Designing a nanobody against a RelE/ParE family toxin

Our target was a RelE/ParE family toxin of a type II toxin-antitoxin system, from a Deltaproteobacteria bacterium.

Here is its sequence: MKITLTEAFQRDAKTLAAPEQAALLEVLLKIPASLKDLHRHQGLGLRKIHASGVFEARVGLGLRIVFGYRENEIFLHRVGTHEDVRRYLKSL

And here is the starting nanobody, numbered sequentially along the chain: QVQLVESGGGLVQAGGSLRLSCGASGTISNIIFMGWYRQASGKQRELVASIFVVGFALYADSVKGRFTISRDNAKNTVYLQMNSLKPEDTAVYYCKAFAQTADKLNAYWGQGTQVTVSS

The predicted pose of the binder on its target:
Amino acid sequence: MKITLTEAFQRDAKTLAAPEQAALLEVLLKIPASLKDLHRHQGLGLRKIHASGVFEARVGLGLRIVFGYRENEIFLHRVGTHEDVRRYLKSL
Amino acid sequence: QVQLVESGGGLVQAGGSLRLSCGASGTISNIIFMGWYRQASGKQRELVASIFVVGFALYADSVKGRFTISRDNAKNTVYLQMNSLKPEDTAVYYCKAFAQTADKLNAYWGQGTQVTVSS
Repeated sequence: MKITLTEAFQRDAKTLAAPEQAALLEVLLKIPASLKDLHRHQGLGLRKIHASGVFEARVGLGLRIVFGYRENEIFLHRVGTHEDVRRYLKSL
Repeated sequence: QVQLVESGGGLVQAGGSLRLSCGASGTISNIIFMGWYRQASGKQRELVASIFVVGFALYADSVKGRFTISRDNAKNTVYLQMNSLKPEDTAVYYCKAFAQTADKLNAYWGQGTQVTVSS
């Protein structure tokens, strides 16, 4: 499986404190297994949020990661607050 | 299986430098990221720096500008250059890799290397 990081995701990730960065990395580890078995995404809050194949998952208490998934490839779009995700969805 | 072996720790005076290395070996298809965590006595393990296969690196605020993470993809090896070391950098440093073996992605940890910074 391939994971691609967009420039927007990289900018977002650089703003995170170390505990948030660590939480992000742990979520990235869990996403592939959760995509194979969607009813077993234990606390990740993994869900499809756009018909084009865009998903979100929880990162710690206040953050979300937004990514695309197709053909066994993951495209990391954004990481940020609930408001940041809403703003991203509006721009689609 | 994947084994991570750290090296380069030791005792150094405040203001000095050390370079840590972590080599990954075993049946490895792909390494998504490698990174360094540290644990001081009586504290929780914390992320120090991480680097993805594409070269994108993240740093804890406490080490920005002093530490540089790099990788050699051909050798499955990650390095941490630690400059301007302070007593608060004293800890056991652990290497971590998020790696694919066959069709499974797992996290792997090294056994750790001690870094001691004397004042």

All the structures and effects I describe are predictions from a structural model, plausible but never verified by measurement.

Let's begin with N30E/F56V. Carrying these mutations, the binder was predicted to attach far less firmly than the starting nanobody, our template. In the binder's CDR2, Phe56 had lain against the target's Leu5, Gln10, Ala13 and Lys14, while Asn30 in CDR1 only grazed the target's Met1. The mutant could not be placed reliably. I suspect valine was too short to replace the ring, though this pair did not separate the two effects.

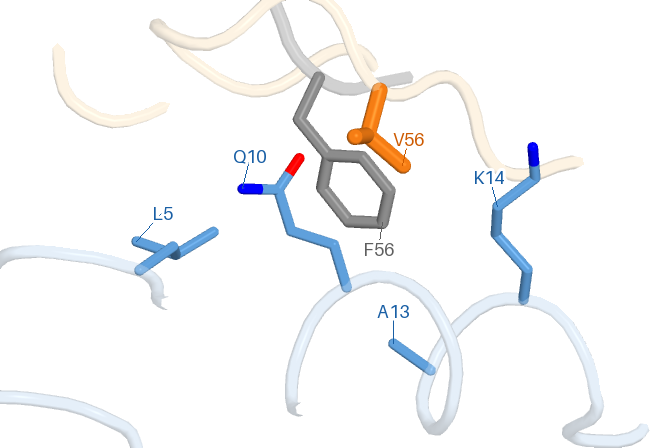
F56V is shown with the old side chain in gray, the new one in orange, and the target's Leu5, Gln10, Ala13 and Lys14 in blue. Only one of the repeated predictions is pictured each time, with dashes for its possible hydrogen bonds; the description keeps to bonds found in a majority of the models.

For predicted binding, V54E/A57T/L58N was harmful. Within CDR2, Leu58 had packed against the target's Ala13, Lys14 and Gln21. Asparagine kept the Gln21 contact and hydrogen-bonded to the target backbone at Ala13, Lys14 and Leu16, while Glu54 reached target Gln10 and Thr57 brushed Lys14. But the binder shifted, and its Leu47, Phe52 and Phe56 lost contact with the target's Leu25, Leu28 and Leu5, respectively. The new contacts apparently did not repay that lost packing.

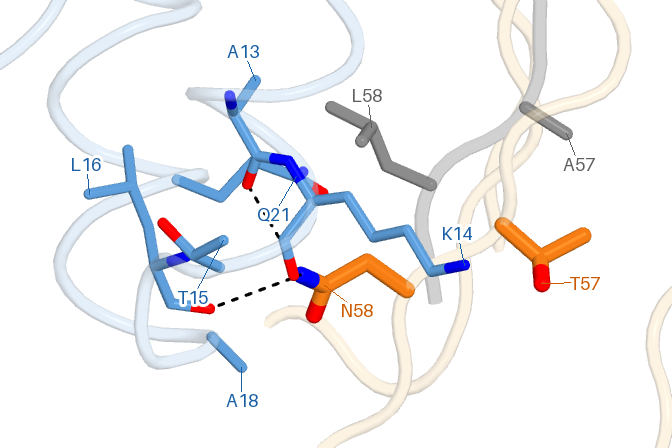
L58N and A57T appear with the target's Ala13, Lys14, Thr15, Leu16, Ala18 and Gln21.

The next change was F52L/K96L/F98S, and the modelled hold was much looser. The binder's Phe52 had covered the target's Leu5, Leu25 and Leu28. In CDR3, Phe98 had rested on target Leu28 and Leu29, and Lys96 had formed a salt bridge with target Glu26. With both rings and the charge removed together, no dependable complex emerged, and we cannot divide up the blame.

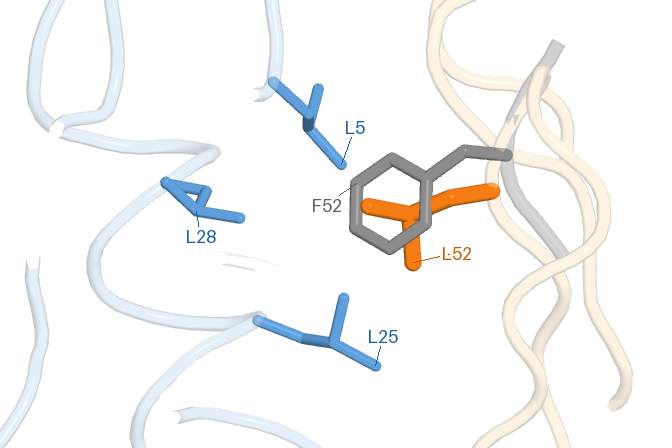
F52L is shown beside the target's Leu5, Leu25 and Leu28.

With F52I/Y59P, the binder was expected to attach far less firmly, and it found no clear position. Isoleucine offered the target's leucines less surface than Phe52 had. Further along CDR2, Tyr59 had used its backbone to hydrogen-bond with target Gln21. Proline restricts the backbone and lacks an amide hydrogen, so either mutation could have done damage.

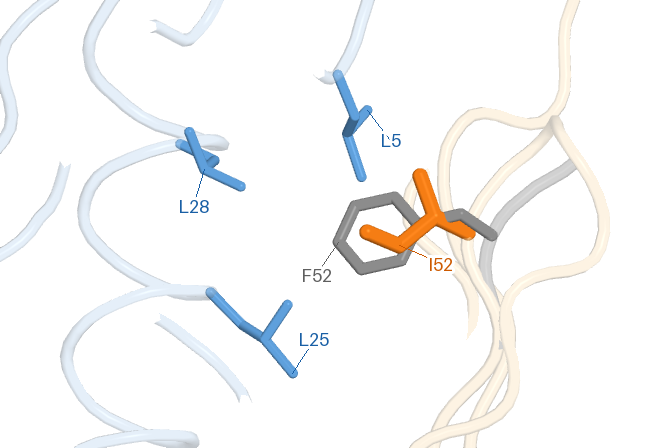
F52I is laid onto the template's pose, with the target's Leu5, Leu25 and Leu28.

F56S, on its own, was very harmful to computed binding. A small polar side chain replaced the binder ring that had spanned the target's Leu5, Gln10, Ala13 and Lys14, and the docking became uncertain. Remember that glutamine and lysine have hydrocarbon stems, so this patch probably needed nonpolar cover.

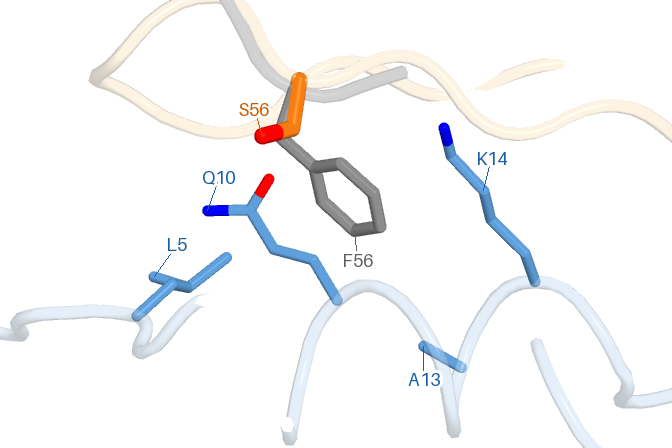
F56S is overlaid on the template's pose near the target's Leu5, Gln10, Ala13 and Lys14.

Now take F52L alone. The predicted effect was a far looser hold, with no trustworthy arrangement of the two proteins. Leucine is hydrophobic too, so greasiness was evidently insufficient. The target's Leu5, Leu25 and Leu28 seemed to need the reach and broad face of the binder's phenyl ring.

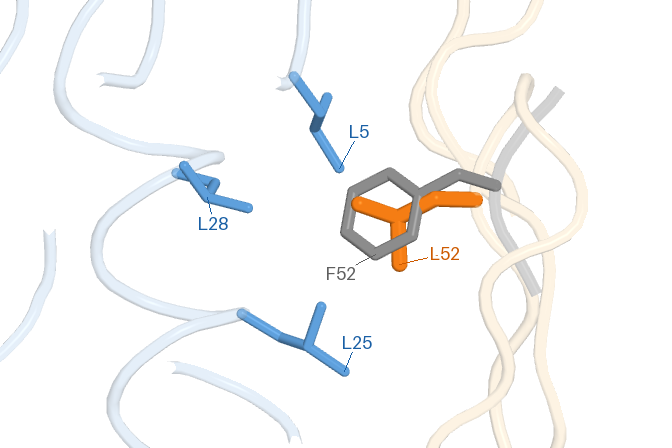
F52L is seen among the target's Leu5, Leu25 and Leu28.

Carrying F56I, the binder was again predicted to attach far less firmly, and could not be positioned with confidence. Isoleucine preserved the nonpolar character of Phe56, but it branches right beside the backbone. That shape may have fitted poorly between the target's Leu5 and the helix bearing Gln10 and Lys14.

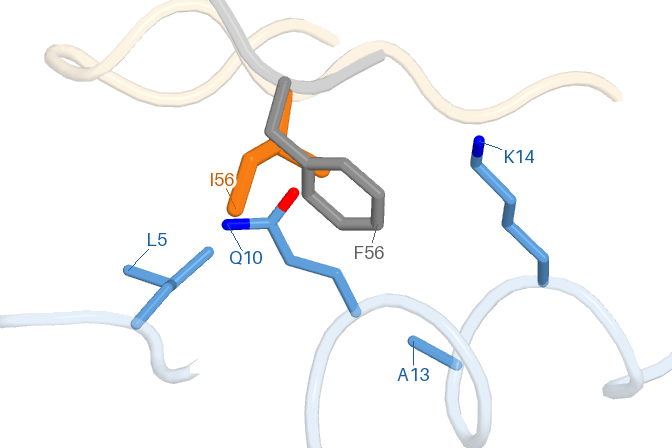
F56I is placed on the template's pose beside the target's Leu5, Gln10, Ala13 and Lys14.

For modelled binding, K96Y was detrimental. The binder's salt bridge to target Glu26 disappeared, and tyrosine found no lasting partner. Elsewhere, binder Leu58 lost target Lys14, and binder Phe98 lost target Leu28. The charge pair may therefore have helped seat the surrounding interface as well.

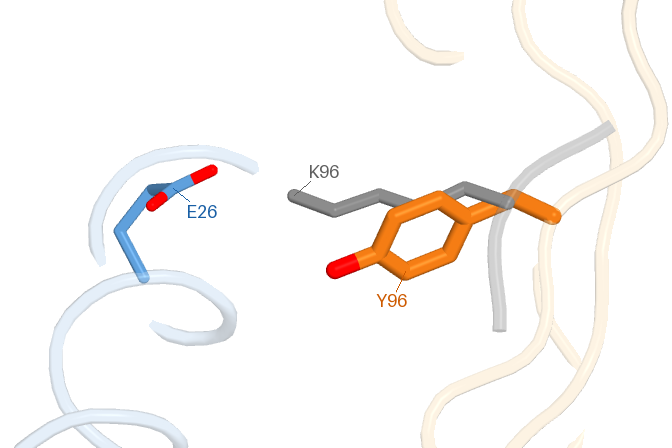
K96Y is shown with the target's Glu26.

The change F56H/L58H gave a much looser predicted hold. These two binder positions had together covered the target's Leu5, Gln10, Ala13, Lys14 and Gln21, and with histidines there the model settled on no convincing complex. Histidine has a ring, but a polar one, which was probably costly to bury here.

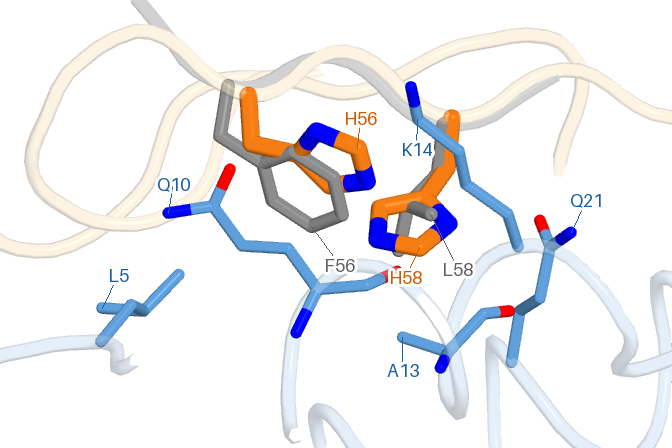
F56H and L58H are laid onto the template's pose, with the target's Leu5, Gln10, Ala13, Lys14 and Gln21.

With F33L/F52W/L105Y, the binder was computed to attach less firmly. Yet Leu33 in CDR1 still met target Leu25, Tyr105 in CDR3 still met target Met1 and Pro32, and Trp52 kept its leucine partners while adding target Phe9. The contacts do not explain this loss, and they remind us that touching more residues need not mean fitting better.

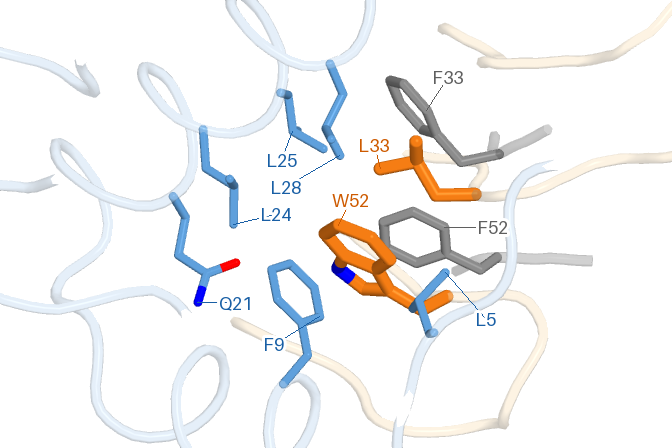
F52W and F33L appear with the target's Leu5, Phe9, Gln21, Leu24, Leu25 and Leu28.

For predicted binding, F98L was severely harmful. The binder's Phe98 had leaned on the target's Leu28 and Leu29, and leucine in its place left no reliable binding mode. In this template, at least, CDR3 seemed to depend on that ring to sit against the target helix.

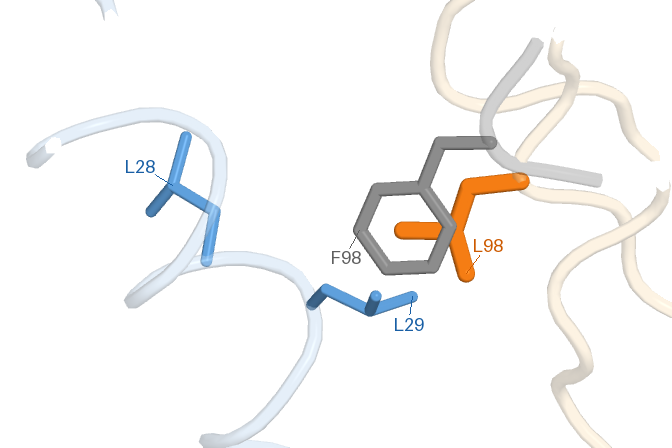
F98L is shown next to the target's Leu28 and Leu29.

Then came L58G/Y59S, and the expected hold was far looser, with no well-defined complex. Glycine removed the binder side chain that had contacted target Ala13, Lys14 and Gln21. It probably also loosened the backbone beside binder position 59, which had hydrogen-bonded to Gln21, although losing the tyrosine may have mattered too.

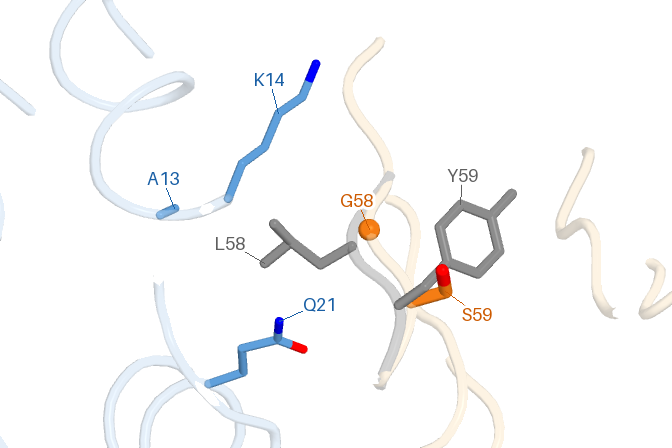
L58G and Y59S are overlaid on the template's pose near the target's Ala13, Lys14 and Gln21.

Carrying V54N/Q100Y, the binder was predicted to attach far more firmly, and this design became the template. In CDR3, Tyr100 kept the hydrogen bond that glutamine had made to the backbone of target Met1 and added packing against that residue. Asn54 lightly touched target Leu5 and Gln10, where valine had made no stable contact. Binder Phe98 traded target Leu28 for Leu25, and binder Leu105 picked up Leu29. The added aromatic surface is a tempting explanation, but neither mutation was tried alone.

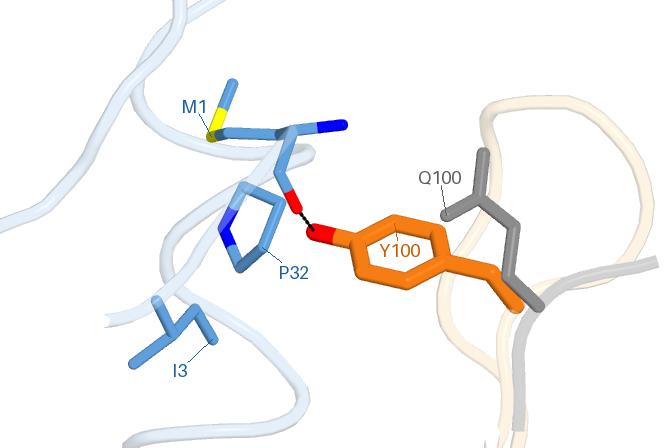
Q100Y is shown with the target's Met1, Ile3 and Pro32.

For modelled binding, L105A was beneficial, and it was carried forward. The binder's Leu105 had contacted target Leu29 and Pro32, and alanine kept only Leu29. So why would less be better? Binder Tyr100 now reached target Ile3 and moved its hydrogen bond from the backbone of Met1 to that of Leu28, while binder Asn30 bonded to the Met1 backbone. Trimming one side chain plausibly gave the tyrosine room to settle.

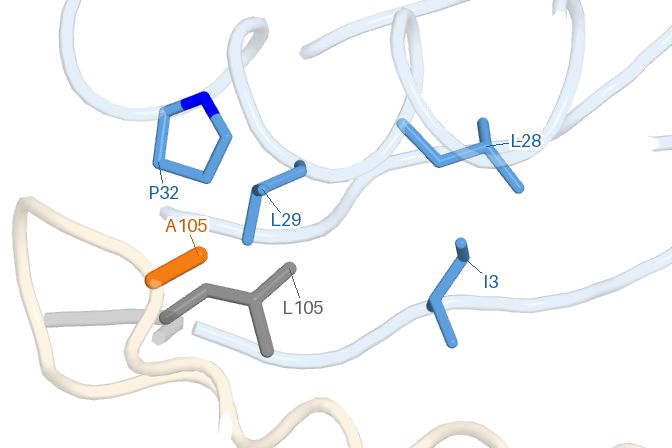
L105A appears beside the target's Ile3, Leu28, Leu29 and Pro32.

The next change, F98M/Y100E, made the predicted hold looser. In the template, Tyr100 nestled among the target's Met1, Ile3, Leu28, Pro32 and Ile74. Glutamate held only Met1, and Met98 exchanged target Leu25 for Leu28 while keeping Leu29. The binder's Asn30 and Thr101 also lost their hydrogen bonds to Met1, and its Asp103 left target Lys36. A charge probably suited that nonpolar pocket badly, though methionine may have shared the blame.

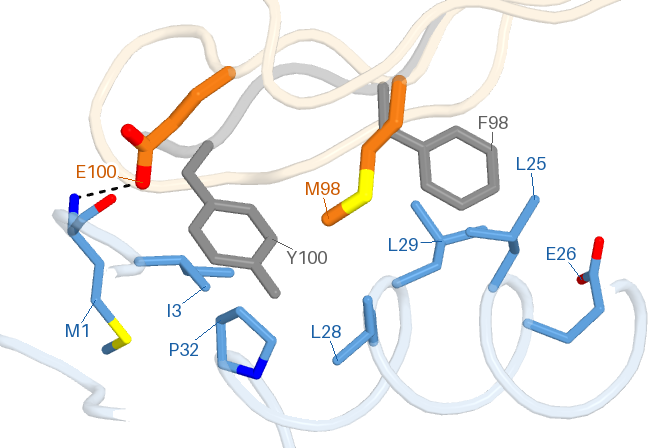
Y100E and F98M are shown with the target's Met1, Ile3, Leu25, Glu26, Leu28, Leu29 and Pro32.

With F56L/A57T/F98V, the binder was expected to attach more firmly, giving us a new template. Leu56 retained target Leu5, Gln10 and Lys14 but gave up Ala13, Thr57 skimmed Lys14, and Val98 kept only Leu29. Meanwhile, binder Asn54 gained packing on target Leu5 and a hydrogen bond to Gln10, and binder Ala105 reached Pro32.

Notice that every earlier replacement at 56 or 98 had fared badly. Leucine branches farther from the backbone than valine or isoleucine, so it may have mimicked Phe56 better, and a well-seated Tyr100 may have made the ring at 98 dispensable. Both ideas are inferences, since three mutations arrived together in an altered background.

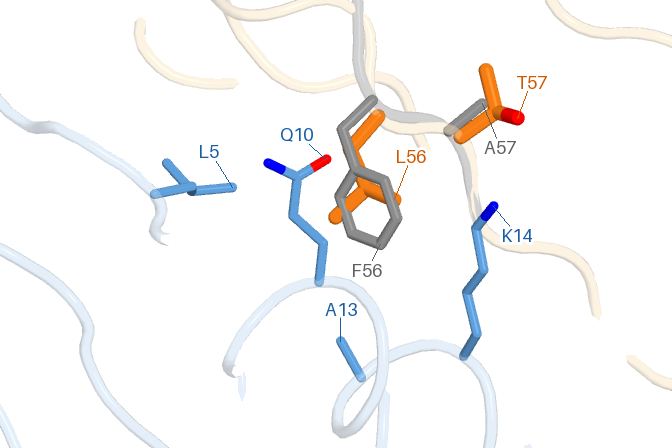
F56L and A57T appear with the target's Leu5, Gln10, Ala13 and Lys14.

For computed binding, T57L was essentially inconsequential, so the template kept threonine. The binder's Thr57 had only just reached target Lys14, and leucine made no persistent contact. Extra hydrophobic surface presumably had nothing to cover there.

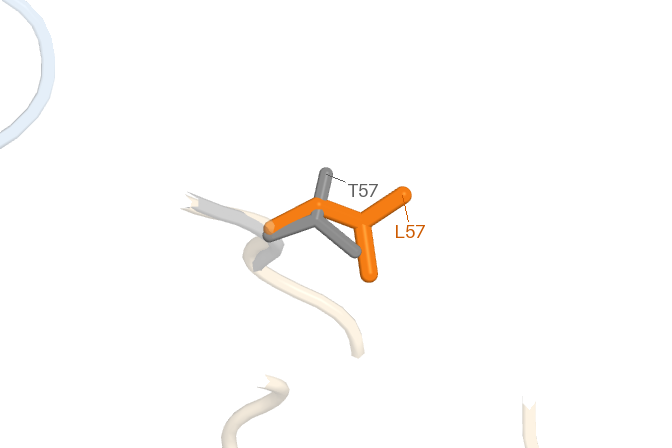
T57L is shown with no target residue close enough to be drawn.

Consider S50F/Y100N. Its modelled effect was a far looser hold, with no credible placement on the target. Asparagine removed the binder ring that had filled the pocket around target Ile3, Leu28 and Pro32. In CDR2, Ser50 had sat just within reach of target Leu25, where phenylalanine may have crowded the interface. Either could account for the loss.

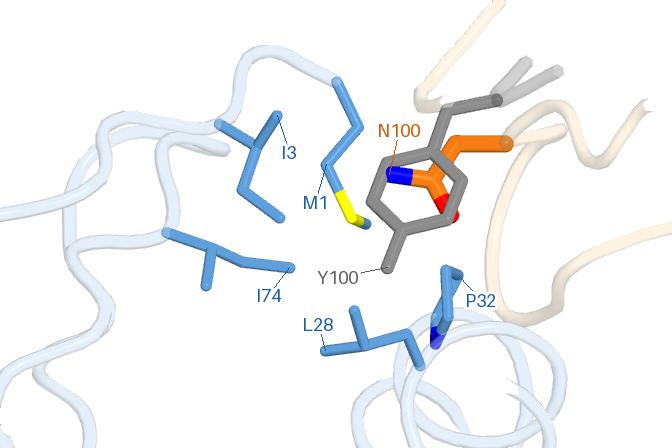
Y100N is laid onto the template's pose, with the target's Met1, Ile3, Leu28, Pro32 and Ile74.

The best design overall thus carried V54N/F56L/A57T/F98V/Q100Y/L105A. It was predicted to bind far better than the starting nanobody, through a confidently modelled interface.

Here is its sequence: QVQLVESGGGLVQAGGSLRLSCGASGTISNIIFMGWYRQASGKQRELVASIFVNGLTLYADSVKGRFTISRDNAKNTVYLQMNSLKPEDTAVYYCKAVAYTADKANAYWGQGTQVTVSS

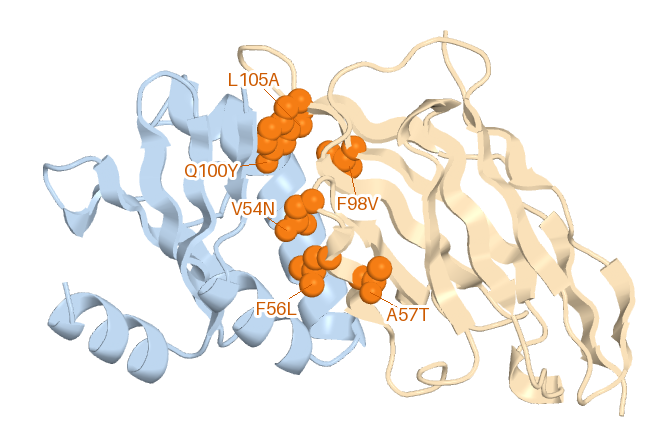
The whole final complex is shown with the target in pale blue, the binder in pale orange, and side chains that differ from the start as orange spheres.

So what did this target want from a binder? The predictions favored closely fitted nonpolar cover for its Leu5, Leu25, Leu28 and Leu29. At the center was the binder's Phe52, which no design replaced successfully, supported by Phe33 and framework Leu47. They favored leucine or phenylalanine at binder position 56 and leucine at 58, against the target helix bearing Lys14. In CDR3, they favored tyrosine at 100 for the pocket lined by target Met1, Ile3, Leu28, Pro32 and Ile74, together with a small alanine at 105. Around that core, binder Lys96 paired with target Glu26, while binder Asn30, Asn54 and the backbone of Tyr59 hydrogen-bonded to target Met1, Gln10 and Gln21, respectively.

The predictions argued against polar or beta-branched residues at binder position 56 and against losing the positive charge at 96. On the weaker evidence of combined mutations, they also discouraged glycine or polar residues at 58 and smaller polar or acidic residues at 100. Position 57 seemed to matter little, whereas 98 appeared to depend on its surroundings: a smaller side chain succeeded there only as valine, alongside Leu56 and Thr57, once Tyr100 and Ala105 were in place.